A lone tryptophan, set in a β-strand between two helices, marks the site considered here on a putative pre-16S rRNA nuclease from unclassified Candidatus Omnitrophota. Valines, aspartates and a lysine run alongside it in the chain, giving a surface of mixed polarity. The binder is a nanobody of 113 residues.

Target sequence: MRRLGLDIGKVRIGVSISDEEGIIAFPLETLKHVSKDKDISAIRKIVEDRNVGEVIIGLPLDMKGTPGVEARHILDFTEELKKNISQDVKVWDERLSTLQIERDLINHDISRSNRRKNIDKLAAQLILQSYLDSVGRTSDDI

Starting nanobody: DVQLVESGGGLVQPGGSLRLSCAASESQFSLYVWAWYRQGPGEQRELVAVITNLGSILYADSVKGRFTISRDNAKNMVYLLMSNLRPEDTAVYYCNRVGNKPWGQGTQVTVSS

Computed backbone of the complex, before any changes:
């Protein structure tokens, strides 16, 4: 099934999408945060327009797994989103994905402003890809 | 699909302890983030504790230092050890996979004062 990945930030939401078979993640877009209701409506439209079967939300924790203020906000958002779409919603621990993106952007000498825009899309892609790889490993080809 | 059976609730005095259990019918239990929620009389359901697939834990401020969440991936179980219980902890307690829409029946915890 096709899956949607979300990196929910304070200012922007990074969006990624898989192929129809749910194997490879691609960056899709960055949504500007407006309000909870409008953000959820925008996500629902993408889910419906792209025939998405499942939504994956990144949960940002530090490298030792200590939750930040953002983690509580994202968990609250998850509870509201699941009430507003028919598709299943899952949360995914993103500890290593964000660090890898920042390393890659710094190594390519990208400006701080451009890093923020690219981080949203790339984080959403890596969150989704990490999930897809994990689910694929638990499926046996016999 | 996912069946959730909460147990271990009861009537306790203030300062008492209880251990809640959650049996989940989920084939990929170990991959997911699990949580306990509660709903007090006339209140909305609120998050109490979260345990991630990588073992990270978050508590609501009101229970931090008194409650301990844990999981057993081999048994598909989530636990909530509640210590130093207060009357305001009185609620129906629910477990769930974070993002899952259906709820179990929950287990009642009553702390008499």
């Amino acid at each position: 099934m096709r899956r949607l990945g979300l990196d929910i930030g304070k200012v922007r939401i990074g969006v990624s999408i898989s192929d129809e078979e749910g194997i490879i993640a691609f960056p899709l877009e960055t949504l500007k945060h407006v309000s909870k209701d409008k953000d959820i409506s925008a996500i629902r439209k993408i889910v419906e327009d792209r025939n998405v079967g499942e939504v994956i939300i990144g949960l940002p924790l530090d490298m030792k797994g200590t939750p930040g203020v953002e983690a509580r906000h994202i968990l609250d958002f998850t509870e509201e989103l699941k009430k507003n779409i028919s598709q299943d919603v899952k949360v995914w621990d993103e500890r290593l994905s964000t660090l890898q993106i920042e390393r890659d952007l710094i190594n390519h000498d990208i400006s701080r402003s451009n890093r923020r825009k690219n981080i949203d899309k790339l984080a959403a892609q890596l969150i989704l890809q990490s999930y897809l790889d994990s689910v694929g490993r638990t499926s046996d080809d016999i | 699909d996912v069946q959730l059976v909460e147990s271990g609730g009861g009537l306790v005095q203030p300062g008492g302890s209880l251990r809640l259990s959650c049996a989940a019918s989920e084939s990929q239990f170990s991959l997911y983030v699990w949580a306990w929620y509660r709903q007090g009389p006339g209140e909305q359901r609120e998050l109490v504790a979260v345990i991630t697939n990588l073992g990270s834990i978050l508590y609501a401020d009101s229970v931090k230092g008194r409650f301990t969440i844990s999981r057993d991936n081999a048994k598909n179980m989530v636990y909530l050890l509640m210590s130093n219980l207060r009357p305001e902890d009185t609620a129906v307690y629910y477990c769930n996979r974070v993002g899952n829409k259906p709820w179990g029946q929950g287990t009642q915890v009553t702390v008499s004062s």

Numbering is sequential along each chain and follows no antibody scheme. All structures and effects described here come from computation, and none from experiment.

At the start, all three nanobody CDRs meet the target segment from D88 to R95, which includes the tryptophan, W92. Framework residues face the target helix bearing R72 and E79. Each step makes a substitution in the reference, the best design so far, and is judged against it.

## Step 1: Q28N

With Q28N in CDR1, computed binding goes up, and the variant becomes the reference. Both glutamine and asparagine hydrogen-bond to target T138. The shorter amide may hold this bond with less conformational freedom to lose, but the contacts alone do not explain the gain.

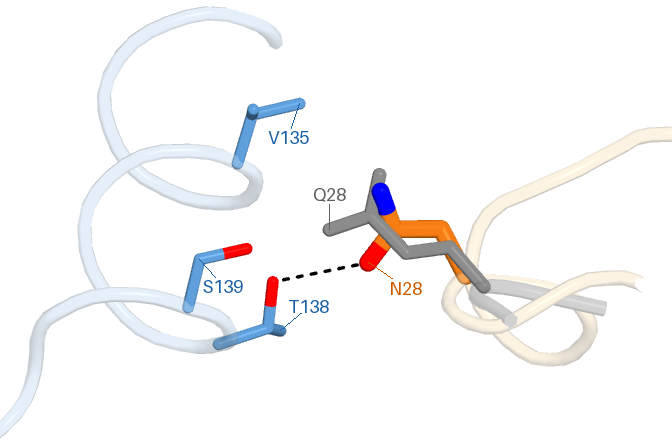
Q28N near target V135, T138 and S139, with the old side chain gray, the new one orange and target residues blue. Here and below, any dashes link polar atoms that lie close in one sampled model; the text goes by what most predictions agree on, which may be fewer bonds.

## Step 2: R97Q

R97Q in CDR3 is predicted to be very harmful. The arginine forms a salt bridge with target D88, hydrogen-bonds to the V89 backbone and lies along K90, whereas the glutamine variant cannot be placed reliably. A shorter, neutral side chain probably cannot replace this anchor, and R97 stays.

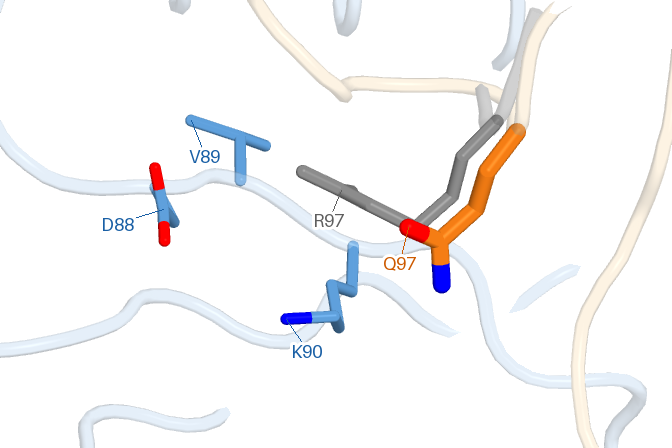
R97Q beside target D88, V89 and K90.

## Step 3: V50K

Predicted affinity decreases sharply with V50K in CDR2, and the reference stands. The valine only grazes target L75, and no dependable complex emerges with lysine. The neighbouring target surface is nonpolar, so a long, charged side chain may find neither room nor a partner there.

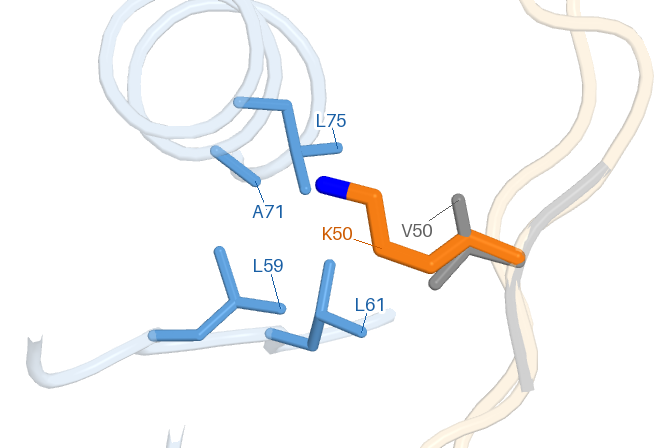
V50K laid onto the earlier design's pose, with target L59, L61, A71 and L75.

## Step 4: S56M

The CDR2 substitution S56M makes the nanobody less likely to bind, by the model, and is dropped. In the current reference the serine rests against target L61, and methionine keeps that contact while reaching P67. The added nonpolar contact brings no net benefit, perhaps because a small hydroxyl better suits the nearby target D93 and R95.

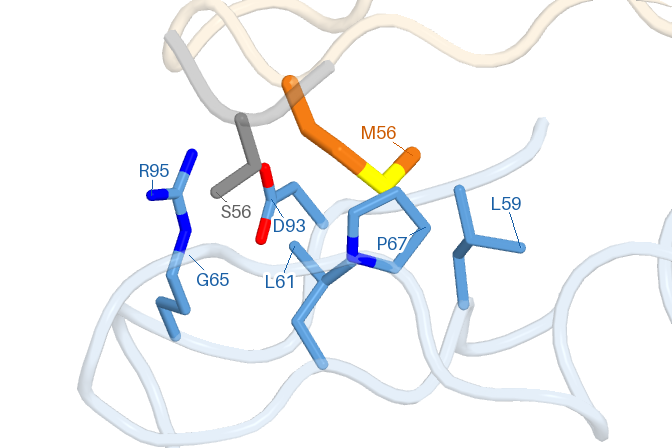
S56M among target L59, L61, G65, P67, D93 and R95.

## Step 5: N100Y

Predicted binding is improved by N100Y in CDR3, and the reference becomes Q28N/N100Y. Before and after, the residue hydrogen-bonds to target K82 through its own backbone. Such a bond needs no particular side chain, which may be why the substitution is tolerated, although it leaves the improvement unexplained.

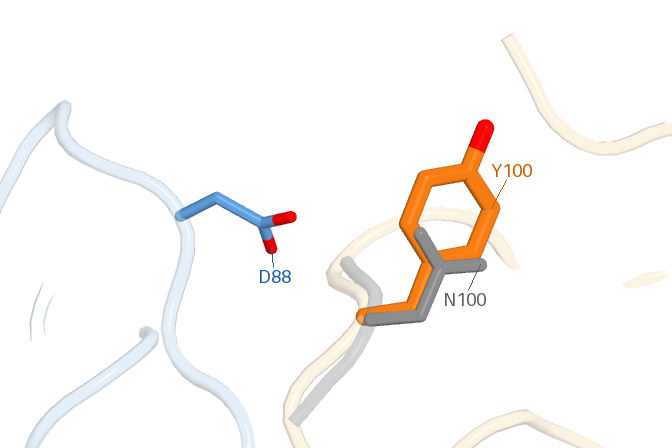
N100Y shown with target D88.

## Step 6: N53Q

Computed binding goes down with N53Q in CDR2, so it is not adopted. The asparagine sits against target W92 and D93 and hydrogen-bonds to the D93 backbone. Glutamine retains that bond and the W92 contact, adding a bond to the target V91 backbone and a contact with L96.

Other binder residues adjust: L31 gains target T138, L54 trades D93 for L96, and S56 bonds to the G65 backbone, while T52 and S56 both leave target L61. The longer side chain seems to shift the loop, offsetting its own gains.

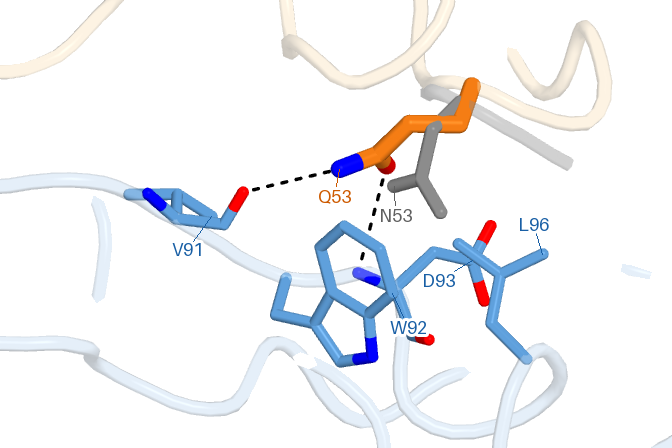
N53Q next to target V91, W92, D93 and L96.

## Step 7: K101L

K101L in CDR3 greatly reduces predicted binding and is discarded. The binder's lysine lies against target K82 and hydrogen-bonds to the I85 backbone, just past the end of a helix. With leucine, the model finds no convincing arrangement. Exposed carbonyls at a helix end generally suit a positively charged donor, which leucine cannot supply.

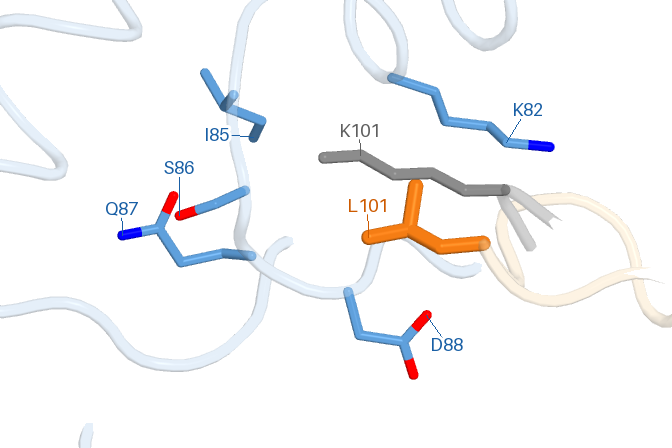
K101L with target K82, I85, S86, Q87 and D88.

## Step 8: N53V

With N53V, the nanobody is far less likely to bind, by the model, and N53 remains. The asparagine's fit against target W92 and D93 gives way to an uncertain placement of the whole binder. Valine's side chain cannot hydrogen-bond to the D93 backbone, and its branching may also crowd the strand.

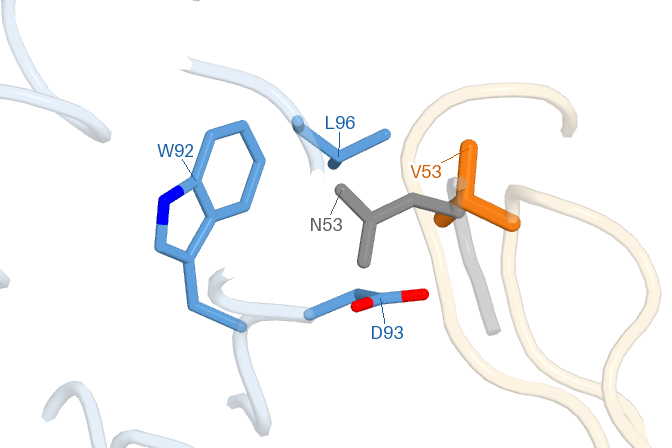
N53V beside target W92, D93 and L96.

## Step 9: G99N

G99N in CDR3 causes a large decrease in predicted affinity and is set aside. The glycine makes only glancing contact with target T78, E79, K82, D88 and V89, yet the asparagine variant yields no trustworthy complex. Having no side chain probably lets the loop settle between the target's helix and strand.

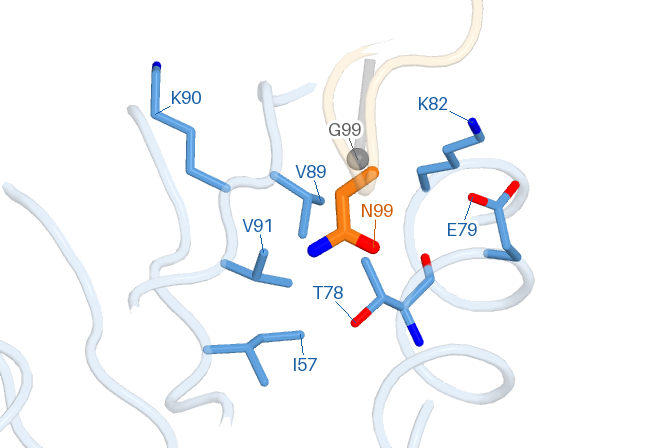
G99N laid onto the earlier design's pose, amid target I57, T78, E79, K82, V89, K90 and V91.

## Step 10: Y32W

Computed binding goes down steeply with Y32W in CDR1, leaving the reference as it is. The tyrosine leans on target K90, and tryptophan additionally reaches W92, Y131 and V135. However, binder L31 loses target V135, T52 loses its close fit to D93, and N53 loses W92. Binder L54 gains target L96, while binder K64 approaches the like-charged target R72. The larger ring appears to make its contacts at its neighbours' expense.

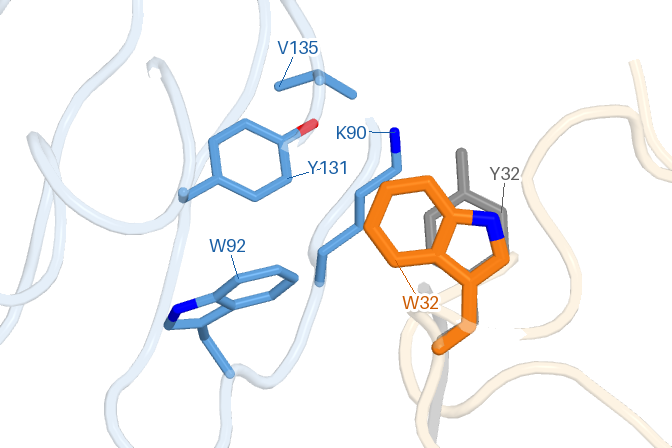
Y32W with target K90, W92, Y131 and V135.

## Step 11: V33F

The adjacent substitution V33F is predicted to be strongly harmful and is not kept. The binder's valine makes a nonpolar contact with target V91, and with phenylalanine the binding geometry is unresolved. Since both side chains are hydrophobic, excess bulk against the strand is the likeliest cause.

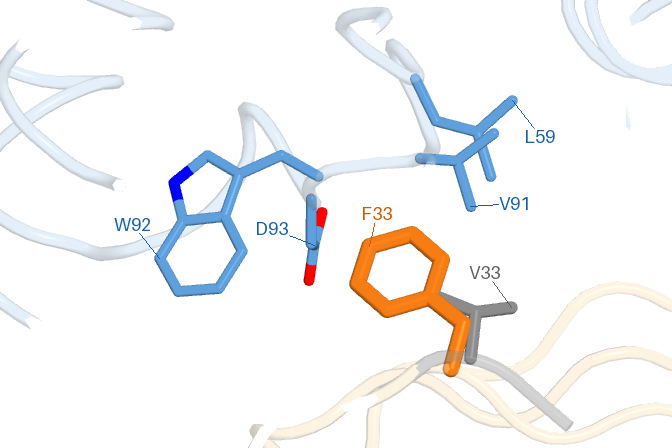
V33F near target L59, V91, W92 and D93.

## Step 12: Y32N

Predicted affinity increases with Y32N, making Q28N/Y32N/N100Y the reference. Where tyrosine presses against target K90, asparagine scarcely reaches it, so added contact at this position cannot explain the gain. Together with Y32W, the result suggests that less bulk here lets the surrounding interface seat better.

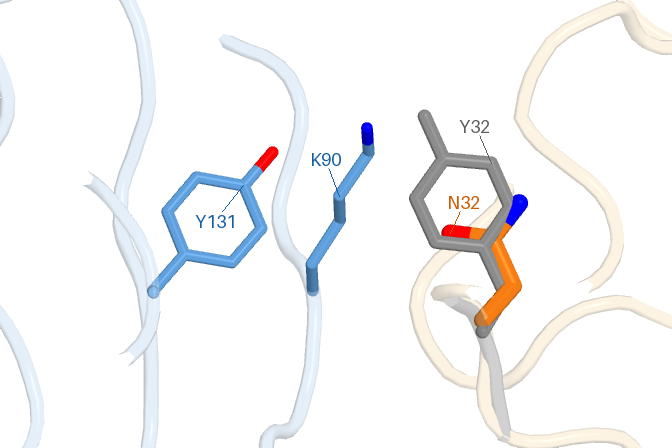
Y32N beside target K90 and Y131.

## Step 13: N53Q

Repeated on the new reference, N53Q leaves predicted binding essentially unchanged and is not carried forward. Glutamine again bonds to the target V91 and D93 backbones, but rests on L96 instead of W92 and D93. Binder Y37, L47 and L54 gain close contact with target E79, L75 and L96 respectively, while S56 loses L61. The backgrounds here and in step 6 differ only by Y32N, so the cost of a CDR2 substitution apparently depends on CDR1.

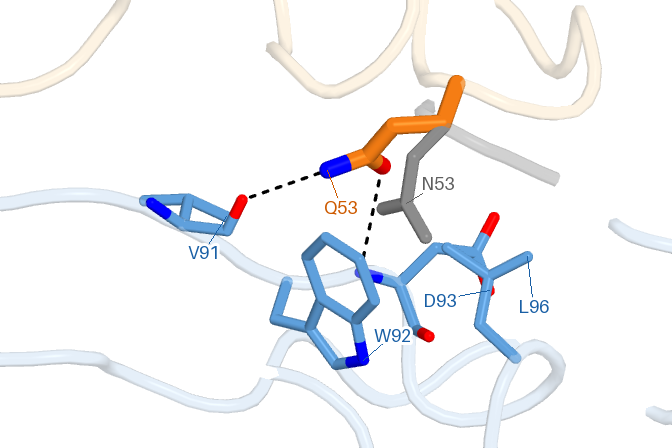
N53Q among target V91, W92, D93 and L96.

## Step 14: S56L

Predicted binding is much reduced by S56L, and the serine is retained. In this reference it touches target L61 and hydrogen-bonds to the L61 backbone, D93 and R95. Leucine contacts L61 and R95 but makes none of these bonds. As with methionine, a larger nonpolar group seems a poor exchange for the hydroxyl.

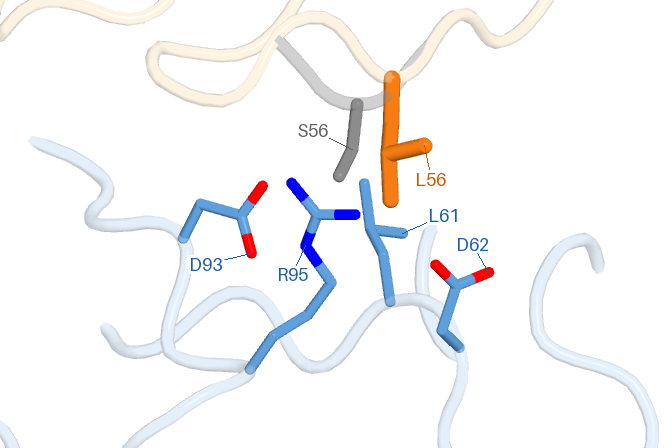
S56L with target L61, D62, D93 and R95.

## Step 15: R97D

R97D makes the nanobody much less likely to bind, by the model, and is rejected. Arginine engages target D88, V89 and K90, whereas the aspartate variant has no well-defined position on the target. Aspartate may repel D88, but neutral glutamine also fares badly, so losing arginine's charge and reach is the probable common cause.

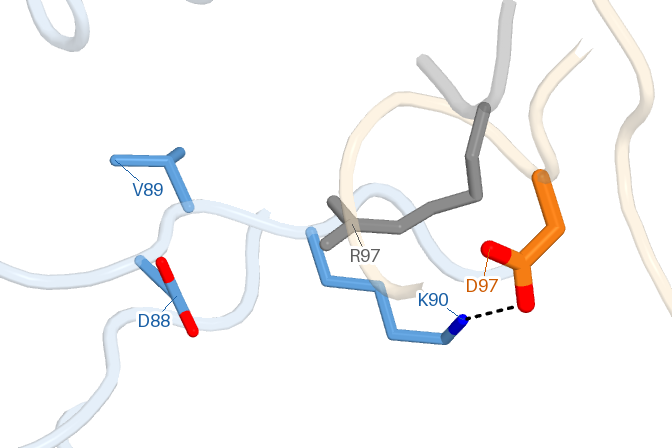
R97D next to target D88, V89 and K90.

## The resulting design and the site's preferences

The best design overall is Q28N/Y32N/N100Y. Its interface is modelled with confidence, and its predicted binding is greatly improved over the start.

Final nanobody: DVQLVESGGGLVQPGGSLRLSCAASESNFSLNVWAWYRQGPGEQRELVAVITNLGSILYADSVKGRFTISRDNAKNMVYLLMSNLRPEDTAVYYCNRVGYKPWGQGTQVTVSS

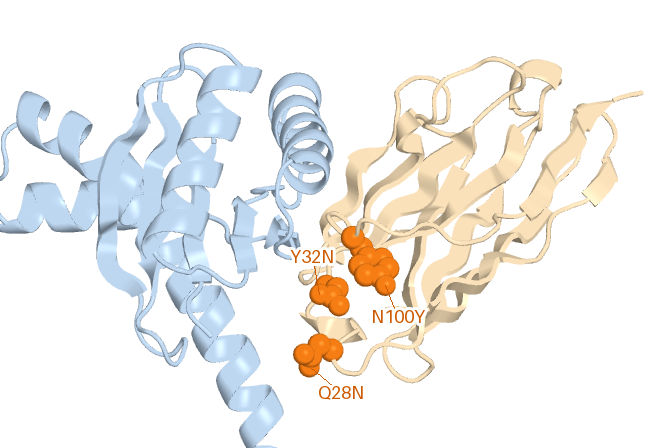
The final complex, with the target pale blue, the binder pale orange and the side chains that differ from the start as orange spheres.

The predictions favor a binder that follows the target's W92 strand closely, with polar anchors at either end. In CDR3, this means a long cation at R97 for target D88 and a donor at K101 for the I85 backbone. In CDR2, it means compact polar residues at T52, N53 and S56 around target D93, with glutamine at 53 neutral at best. Nonpolar contact comes from binder V33 and V98 on target V91, and from binder L31 on W92 and V135. Framework Y37 and D61 pair with target E79 and R72, although neither is varied here.

At the margins, the predictions prefer asparagine at binder positions 28 and 32 and tyrosine at 100, for reasons the contacts do not settle. They disfavor removing the cations at 97 and 101, placing lysine at 50, making 53 or 56 hydrophobic, and enlarging 32, 33 or 99. On this surface, extra contacts from a larger side chain appear to be worth less than the fit they disturb.